A tryptophan sits beside a pair of phenylalanines on a helix of the target, a peptidoglycan binding-like domain-containing protein from Streptomyces. The binder facing this aromatic patch is an antibody Fv. All structures and outcomes here are computed, so they are plausible predictions that no experiment has checked.

Target sequence: MLTGGTLVAALVLAGAPALATPQHSAAQPVRAVTHGSVDVCNFTKSRPTLKLGSSGSAVRQAQCYLNHSLTGRDLAVDGQFGPVTQQATLRFQQCAGIGVDGVVAAQTWSFLVFWGNSTAFVC

Starting design: VH: DVQLQESGPSLVKPSQTLSLTCSVTGDSITRNIVSWIRKFPGNRLEYMGFVLSEGSTFYNPSLKSRISITRDTSKNQYYLDLNSVTTEDTATYYCANRSKDYWGQGTLVTVSA VL: DIVLTQSPATLSVTPGNSVSLSCRASQSVSKYLHWYQQKSHESPRLLIKYASTLESGIPSRFSGSGSGTDFTLSINSVETEDFGMYFCQQRLNPTLTFGGGTKLEIK

A model of the two together, with the target as the first chain:
């Protein structure tokens, strides 16, 4: 359950050695601790307000989170907040049930961090 | 337009699992994001978590080891399971649509021996 | 968790007078603060979203103000149907939290 091998420990049956999976099935445990100390996106820890026309590392960070949060989305992680990034932001906001304005401010950042590091998509 | 209704037992014994159903009716052009909220005696509200219609969840960390929120989209029903209950889990339980703030009537669950 | 502290715990008012209810957050929630009303034997009802935006169908005597950590719900000329509990709720992050509530009661 540590690294990629996914299924190494699934068989820690009665008396078995201890390093078994958390299962991620509907029947069993917790969403494994996939967030917290490890972030899948590592361009910057800065959280400025981003909107159409913004550029830089924080835009790359948001684009990375959007790609991890939305099915069928493959944004160029180019650090340019253009119309395609804005459209992805709007879709994310609607699916996450937060304010829909196409602007990445404090609320959208906190939900991007959560969903971007989730094992599931927001939509 | 959207209506929510909680159902389930009103009395649960300690150490058992509390299981509730939220039935959702009516049409909505927005996706359902169903939340569970509880109100303790003394009027304190606690947000328990939510489930998306496609099954993704968020759980309040204070409940994470005991809570499960699931759904059956064919029945438009959403479920709360809270394991290993104690008398401190006595509360009125609400389901709500997170996006539109439609709330069910609430159901009182008493945990008592 | 973001803690919301509401004051006063109880507010007694004669109908026709105006009141203000306070909500203070343990850290900035920007504008992502909503206000709910809950009357006896009813479900909560959304009054104000995003600190100051009146929800559709809510009387204009209700208004909200504030940003960051300090928020106010104002009721101009309280009516008898306004008595009940009032809760603030932050929606900045996925772990939503509520204030402890203010009970508005007849003086």

Numbering runs sequentially along each chain and follows no antibody scheme. Binder residues are marked VH or VL, and all others belong to the target. Each mutant is made from, and compared with, the best design so far, called the baseline.

## Mutant 1: VH Ser56

The first substitution is alanine in place of VH Ser56, a CDR-H2 residue that rests against Trp115 and hydrogen-bonds to the backbone of Phe121. The modelled interface improves, and the alanine joins the baseline. The binder shifts, keeping the Trp115 contact without the hydrogen bond. A small nonpolar group may suit the indole ring better than a hydroxyl does.

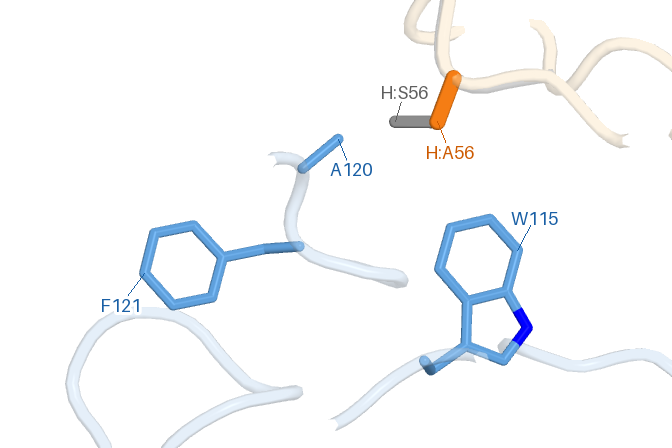
Alanine (orange) in place of VH Ser56 (gray), with target residues Trp115, Ala120 and Phe121 in blue. These views use one predicted model apiece and draw its polar contacts as dashes; a bond that most other predictions lack is treated as absent in the text.

## Mutant 2: VL Leu92

In CDR-L3, VL Leu92 lies against Ala106 and Gln107, while its backbone hydrogen-bonds to Ser110. Threonine in its place is predicted to impair binding, so leucine stays. Only the Ala106 contact survives, probably because the shorter, more polar side chain covers less of the helix.

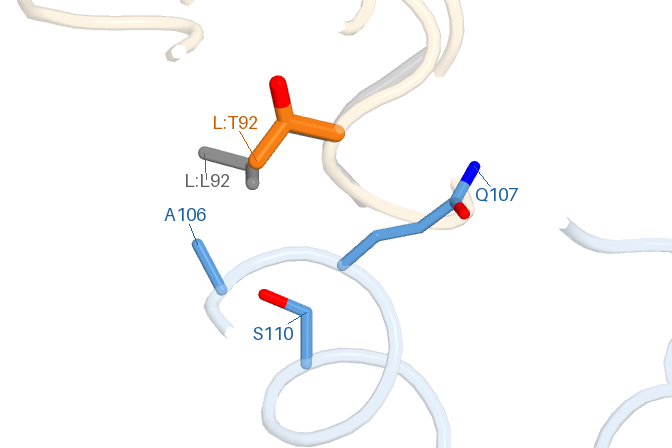
Threonine in place of VL Leu92, with target Ala106, Gln107 and Ser110.

## Mutant 3: VH Glu54

Asparagine goes in place of VH Glu54, a CDR-H2 residue with no consistent target contact. This mutant is predicted to bind more tightly and becomes the baseline. The asparagine hydrogen-bonds to the backbone of Phe121 and Val122. As the binder resettles, VH Leu52 reaches Ala96 and VH Arg98 bonds to the Gly97 backbone. The new bonds are a tempting explanation, but removing a poorly placed negative charge may be what matters.

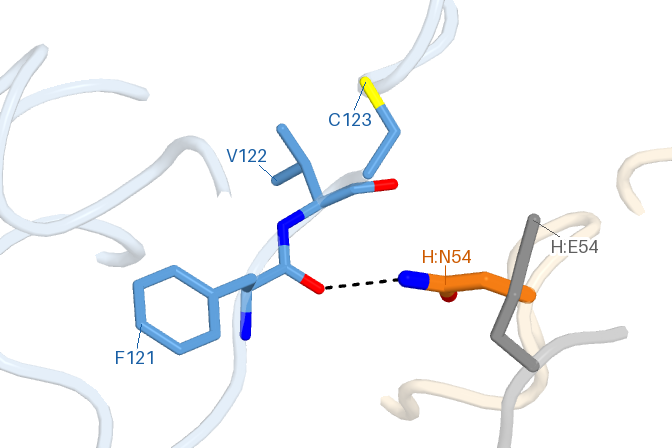
Asparagine in place of VH Glu54, with target Phe121, Val122 and Cys123.

## Mutant 4: VH Ile33

Leucine in place of VH Ile33 reshapes a CDR-H1 side chain that only brushes Gln94, Cys95, Ala96 and Gly97. The modelled interface deteriorates, and isoleucine is retained. Leucine grazes Ala96 alone, and the binder moves, separating VH Leu52 from Ala96 and breaking the bonds from VH Asn54 to Val122 and VH Arg98 to Gly97. Isoleucine's branch close to the backbone may help position its neighbours.

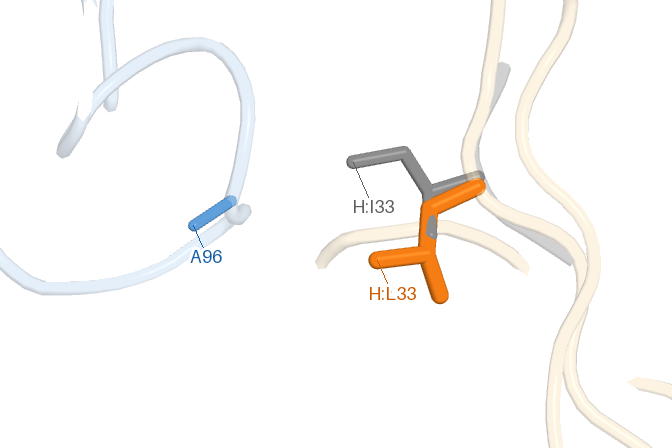
Leucine in place of VH Ile33 near target Ala96, with the old binder overlaid on the new pose.

## Mutant 5: VH Leu52

VH Leu52 in CDR-H2 touches Ala96, Trp115 and Val122. Valine in its place is predicted to be harmless, but offers no gain and is not adopted. It still meets Trp115 and Val122 while falling short of Ala96, which suggests that the Ala96 contact is dispensable.

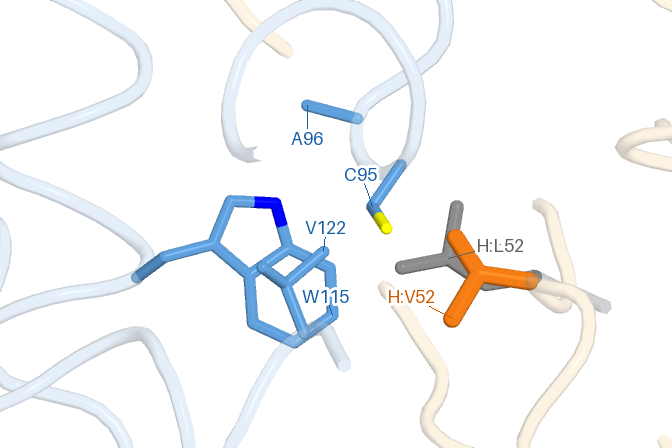
Valine in place of VH Leu52, with target Cys95, Ala96, Trp115 and Val122.

## Mutant 6: VL Tyr32

Phenylalanine in place of VL Tyr32 removes the hydroxyl from a CDR-L1 ring that leans on Gln107. The mutant is predicted to bind more weakly and is set aside. The ring still meets Gln107, but the binder shifts and VH Leu52 loses Ala96. That loss is tolerated in the previous mutant, so the contacts explain little. The hydroxyl may help orient the ring at a polar edge of the site.

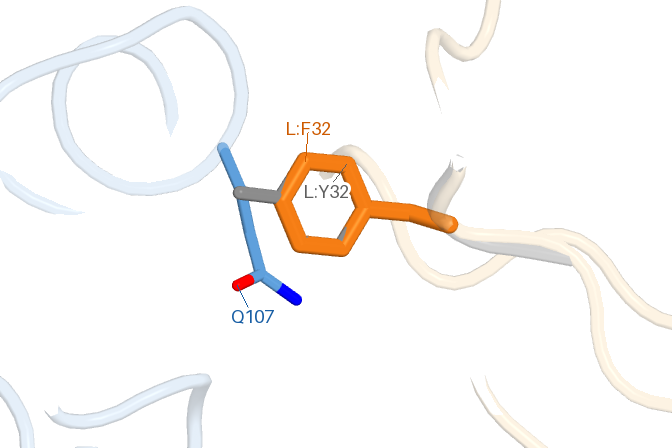
Phenylalanine in place of VL Tyr32 near target Gln107, with the old binder overlaid on the new pose.

## Mutant 7: VH Thr57 and VH Arg98

This mutant combines valine in place of VH Thr57, which skims Trp115 from CDR-H2, with phenylalanine in place of VH Arg98, which contacts Phe111 and hydrogen-bonds to the Gly97 backbone from CDR-H3. Together they are predicted to improve binding, and both enter the baseline.

The new ring lies against Gly97 and Phe111, while the valine only grazes the target's Arg31. A change in pose also brings the framework to His24, where VH Tyr79 packs and VH Asp81 forms a hydrogen bond. An aromatic partner plausibly suits Phe111 better than a charged one, but neither substitution is tested alone, so neither can take the credit.

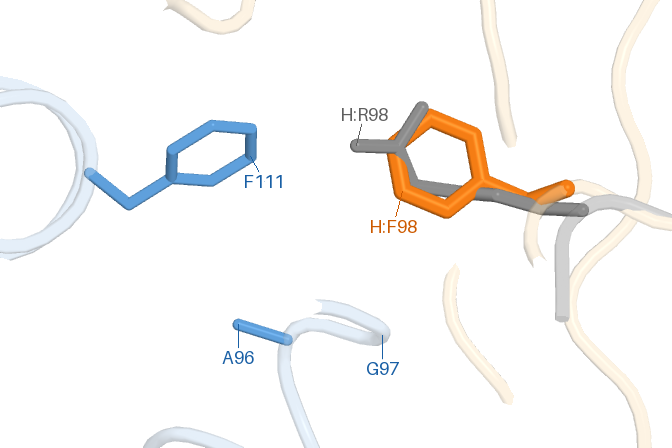
Phenylalanine in place of VH Arg98 near target Ala96, Gly97 and Phe111, with the old binder overlaid on the new pose.

## Mutant 8: VL Arg91

VL Arg91 in CDR-L3 hydrogen-bonds to Gln107 through its own backbone. With serine in its place, predicted binding is about the same, and the baseline stands. Serine keeps the backbone bond and adds a side-chain bond to Gln107, but the binder moves and VH Asp81 loses its bond to His24. The changes may offset each other, or each may count for little.

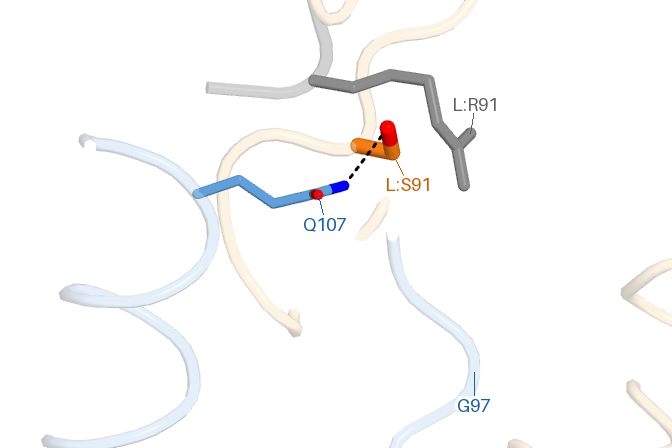
Serine in place of VL Arg91, with target Gly97 and Gln107.

## Mutant 9: VH Lys100

Leucine in place of VH Lys100 removes a CDR-H3 charge that has no stable partner on the target. The modelled interface is no better or worse, so lysine remains. Leucine finds no partner either, which probably explains the indifference. Elsewhere, VH Arg71 gains a hydrogen bond to the Gln28 backbone without evident benefit.

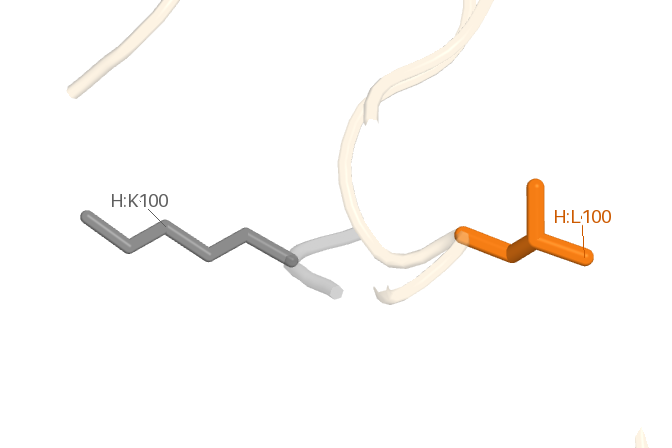
Leucine in place of VH Lys100, with the old binder overlaid on the new pose and no target residue near enough to draw.

## Mutant 10: VH Ile33

Next comes valine in place of VH Ile33, which now lightly touches Cys95, Ala96 and Gly97. The substitution is predicted to be harmless and is not carried forward. Valine stays in glancing contact with Cys95 and Ala96. Unlike leucine, it shares isoleucine's branch at the beta carbon, supporting the idea that shape near the backbone matters here.

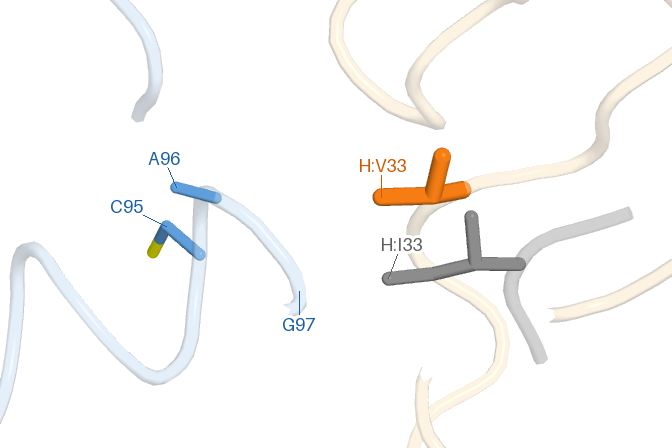
Valine in place of VH Ile33, with target Cys95, Ala96 and Gly97.

## Mutant 11: VH Asn54

Tryptophan in place of VH Asn54 puts a bulky ring where an amide bonds to the backbone of Phe121 and Val122. Predicted binding hardly changes, and asparagine is kept. Tryptophan spreads over Cys95, Val122 and Cys123 and retains a bond to the Val122 backbone. There appears to be room here, but little reward for filling it.

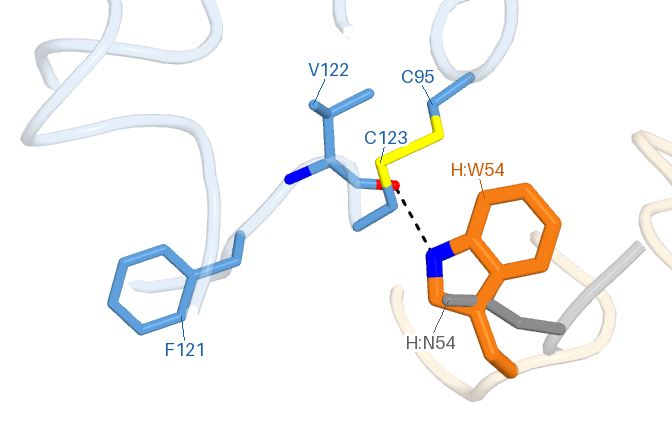
Tryptophan in place of VH Asn54, with target Cys95, Phe121, Val122 and Cys123.

## Mutant 12: VH Asn54

Lysine in place of VH Asn54 exchanges the same partner of Phe121 and Val122 for a flexible, positive side chain. The mutant is predicted to bind about as tightly as the baseline, which stays. Lysine makes no lasting contact, although VH Arg71 bonds to the Gln28 backbone. Since asparagine's bonds can go at no apparent cost, the earlier gain may owe most to losing glutamate.

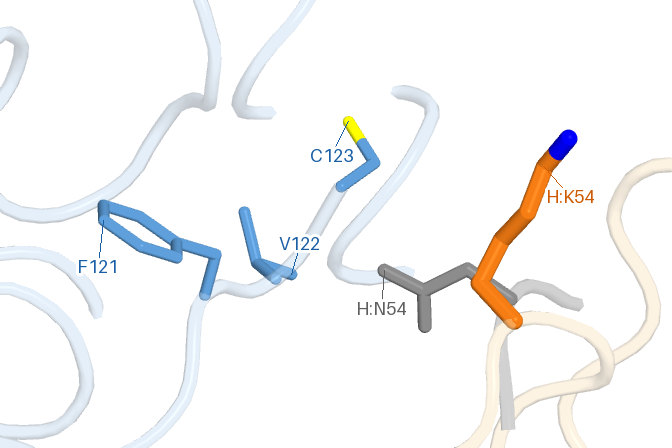
Lysine in place of VH Asn54, with target Phe121, Val122 and Cys123.

## Mutant 13: VL Arg91 and VL Asn93

Serine in place of VL Arg91, whose backbone bonds to Gln107, is now paired with threonine in place of VL Asn93, which brushes Ser110 and Phe111. The modelled interface holds level, and neither is adopted. Serine again bonds to Gln107 through backbone and side chain, while threonine remains as peripheral as asparagine. The binder shifts and VH Tyr79 and VH Asp81 leave His24, suggesting that these framework contacts are not essential.

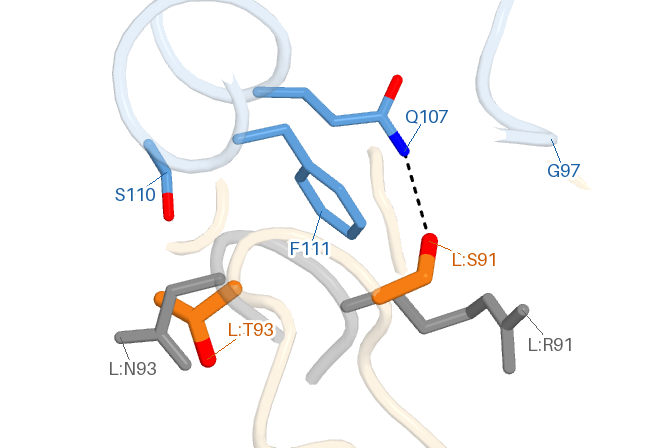
Serine in place of VL Arg91 and threonine in place of VL Asn93, with target Gly97, Gln107, Ser110 and Phe111.

## Mutant 14: VL Ser30

VL Ser30 in CDR-L1 just reaches Ala106. Glycine in its place is predicted to be neutral, leaving the baseline as it is. The faint contact disappears, and a shift in pose again parts VH Tyr79 and VH Asp81 from His24. The serine side chain seems to contribute little.

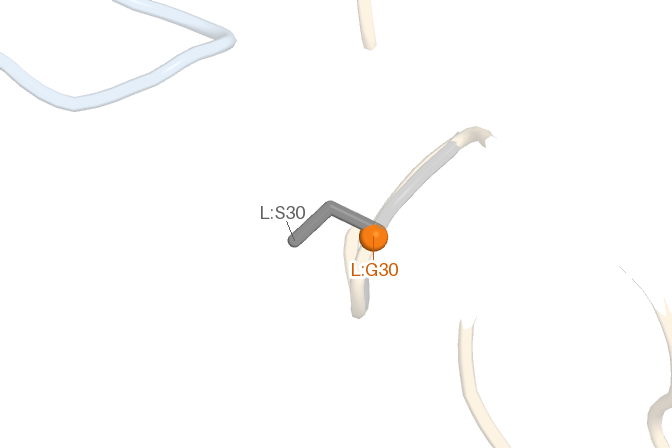
Glycine in place of VL Ser30, with the old binder overlaid on the new pose and no target residue near enough to draw.

## Mutant 15: VH Phe58

Leucine goes in place of VH Phe58, the CDR-H2 ring that sits against Phe114. Predicted binding is essentially unchanged, so phenylalanine stays. In an adjusted pose, leucine touches Phe114 and Trp115, VL Pro94 reaches Ser110, and VH Asp81 loses its bond to His24. Hydrophobic bulk appears sufficient here, with or without a ring.

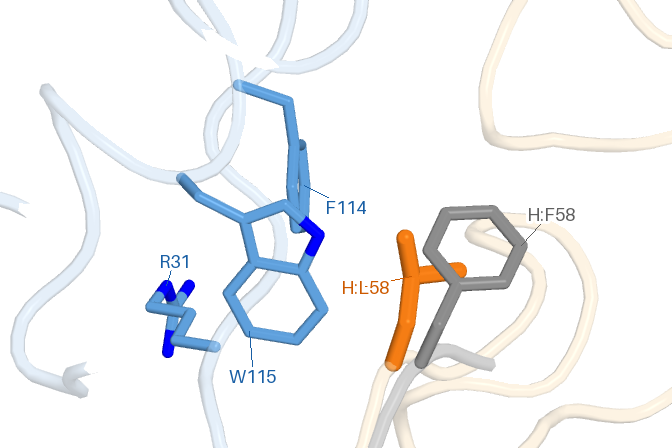
Leucine in place of VH Phe58, with target Arg31, Phe114 and Trp115.

## Mutant 16: VL Tyr32

Arginine in place of VL Tyr32 replaces a ring that now rests on both Ala106 and Gln107. The mutant is predicted to bind far more weakly and is discarded. It cannot be placed reliably on the target, so its contacts are unknown. A flexible, charged side chain may be a poor substitute for tyrosine's flat ring and neutral polar tip.

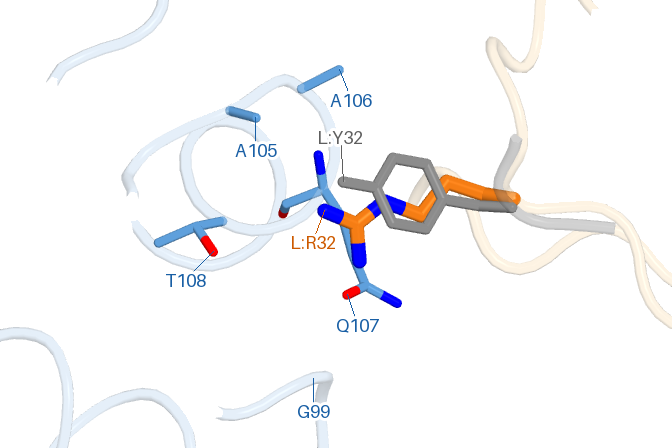
Arginine in place of VL Tyr32, overlaid on the earlier design's pose, with target Gly99, Ala105, Ala106, Gln107 and Thr108.

## Mutant 17: VL Pro94

VL Pro94 in CDR-L3 nestles against Phe111 and Phe114. Phenylalanine in its place is predicted to be harmful, and proline remains. The new ring keeps those partners and adds Trp115, while VH Arg71 meets the target's Val30, so the contacts do not account for the decline. Proline may hold the loop in a useful shape that extra packing cannot make up for.

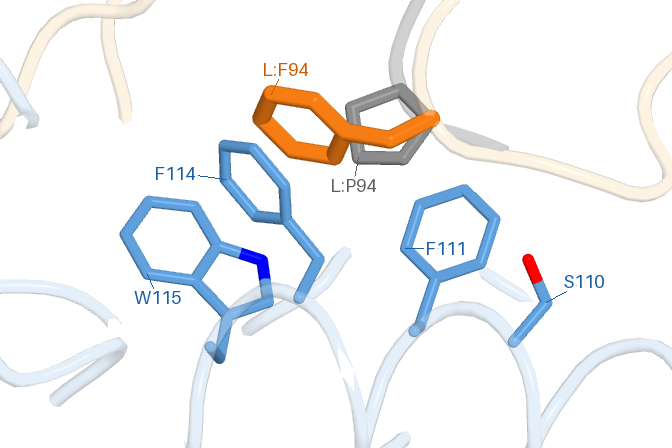
Phenylalanine in place of VL Pro94, with target Ser110, Phe111, Phe114 and Trp115.

## The resulting design

The best design is mutant 7, which is predicted to bind far more tightly than the starting Fv and whose interface is modelled with confidence. It carries asparagine in place of VH Glu54, alanine in place of VH Ser56, valine in place of VH Thr57 and phenylalanine in place of VH Arg98. VL is unchanged.

Final design: VH: DVQLQESGPSLVKPSQTLSLTCSVTGDSITRNIVSWIRKFPGNRLEYMGFVLSNGAVFYNPSLKSRISITRDTSKNQYYLDLNSVTTEDTATYYCANFSKDYWGQGTLVTVSA VL: DIVLTQSPATLSVTPGNSVSLSCRASQSVSKYLHWYQQKSHESPRLLIKYASTLESGIPSRFSGSGSGTDFTLSINSVETEDFGMYFCQQRLNPTLTFGGGTKLEIK

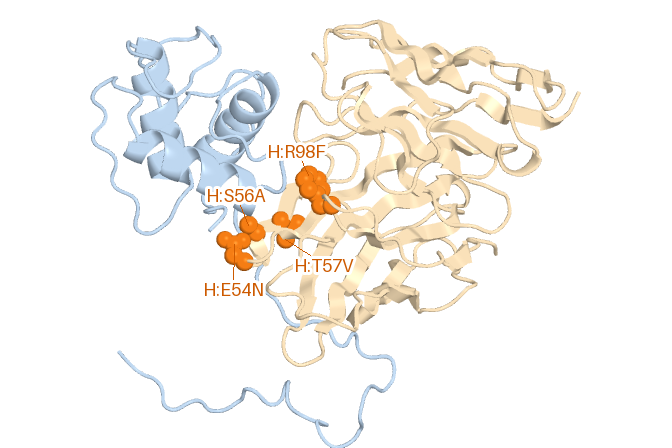
The final complex, with the target in pale blue, the binder in pale orange and the side chains that differ from the start as orange spheres.

## What this target wants from a binder

The predictions favor nonpolar cover for the aromatic helix. VH Phe50, VH Leu52 and the small VH Ala56 gather around Trp115, VH Phe58 meets Phe114, and VL Pro94 spans Phe111 and Phe114. VH Phe98 covers Phe111 and Gly97, though its benefit is seen only together with VH Val57. Somewhat smaller hydrophobic side chains are tolerated at VH positions 52 and 58.

At Ala106 and Gln107, the predictions favor keeping VL Tyr32, hydroxyl included, and VL Leu92. The backbones of VL Arg91 and VL Leu92 supply hydrogen bonds to Gln107 and Ser110, respectively. In the target's loops, VH Ser99 bonds to the backbone of Gly97, and VH Asn54 to that of Phe121 and Val122. VH position 54 accepts tryptophan or lysine about as well, whereas VH position 33 seems to need a beta-branched residue.

The choices to avoid, on these predictions, are glutamate at VH position 54, leucine at VH position 33, threonine at VL position 92, phenylalanine at VL position 94, and phenylalanine or especially arginine at VL position 32. Extra contacts around the rim bring little predicted benefit by themselves, so priority goes to side chains that fit the helix.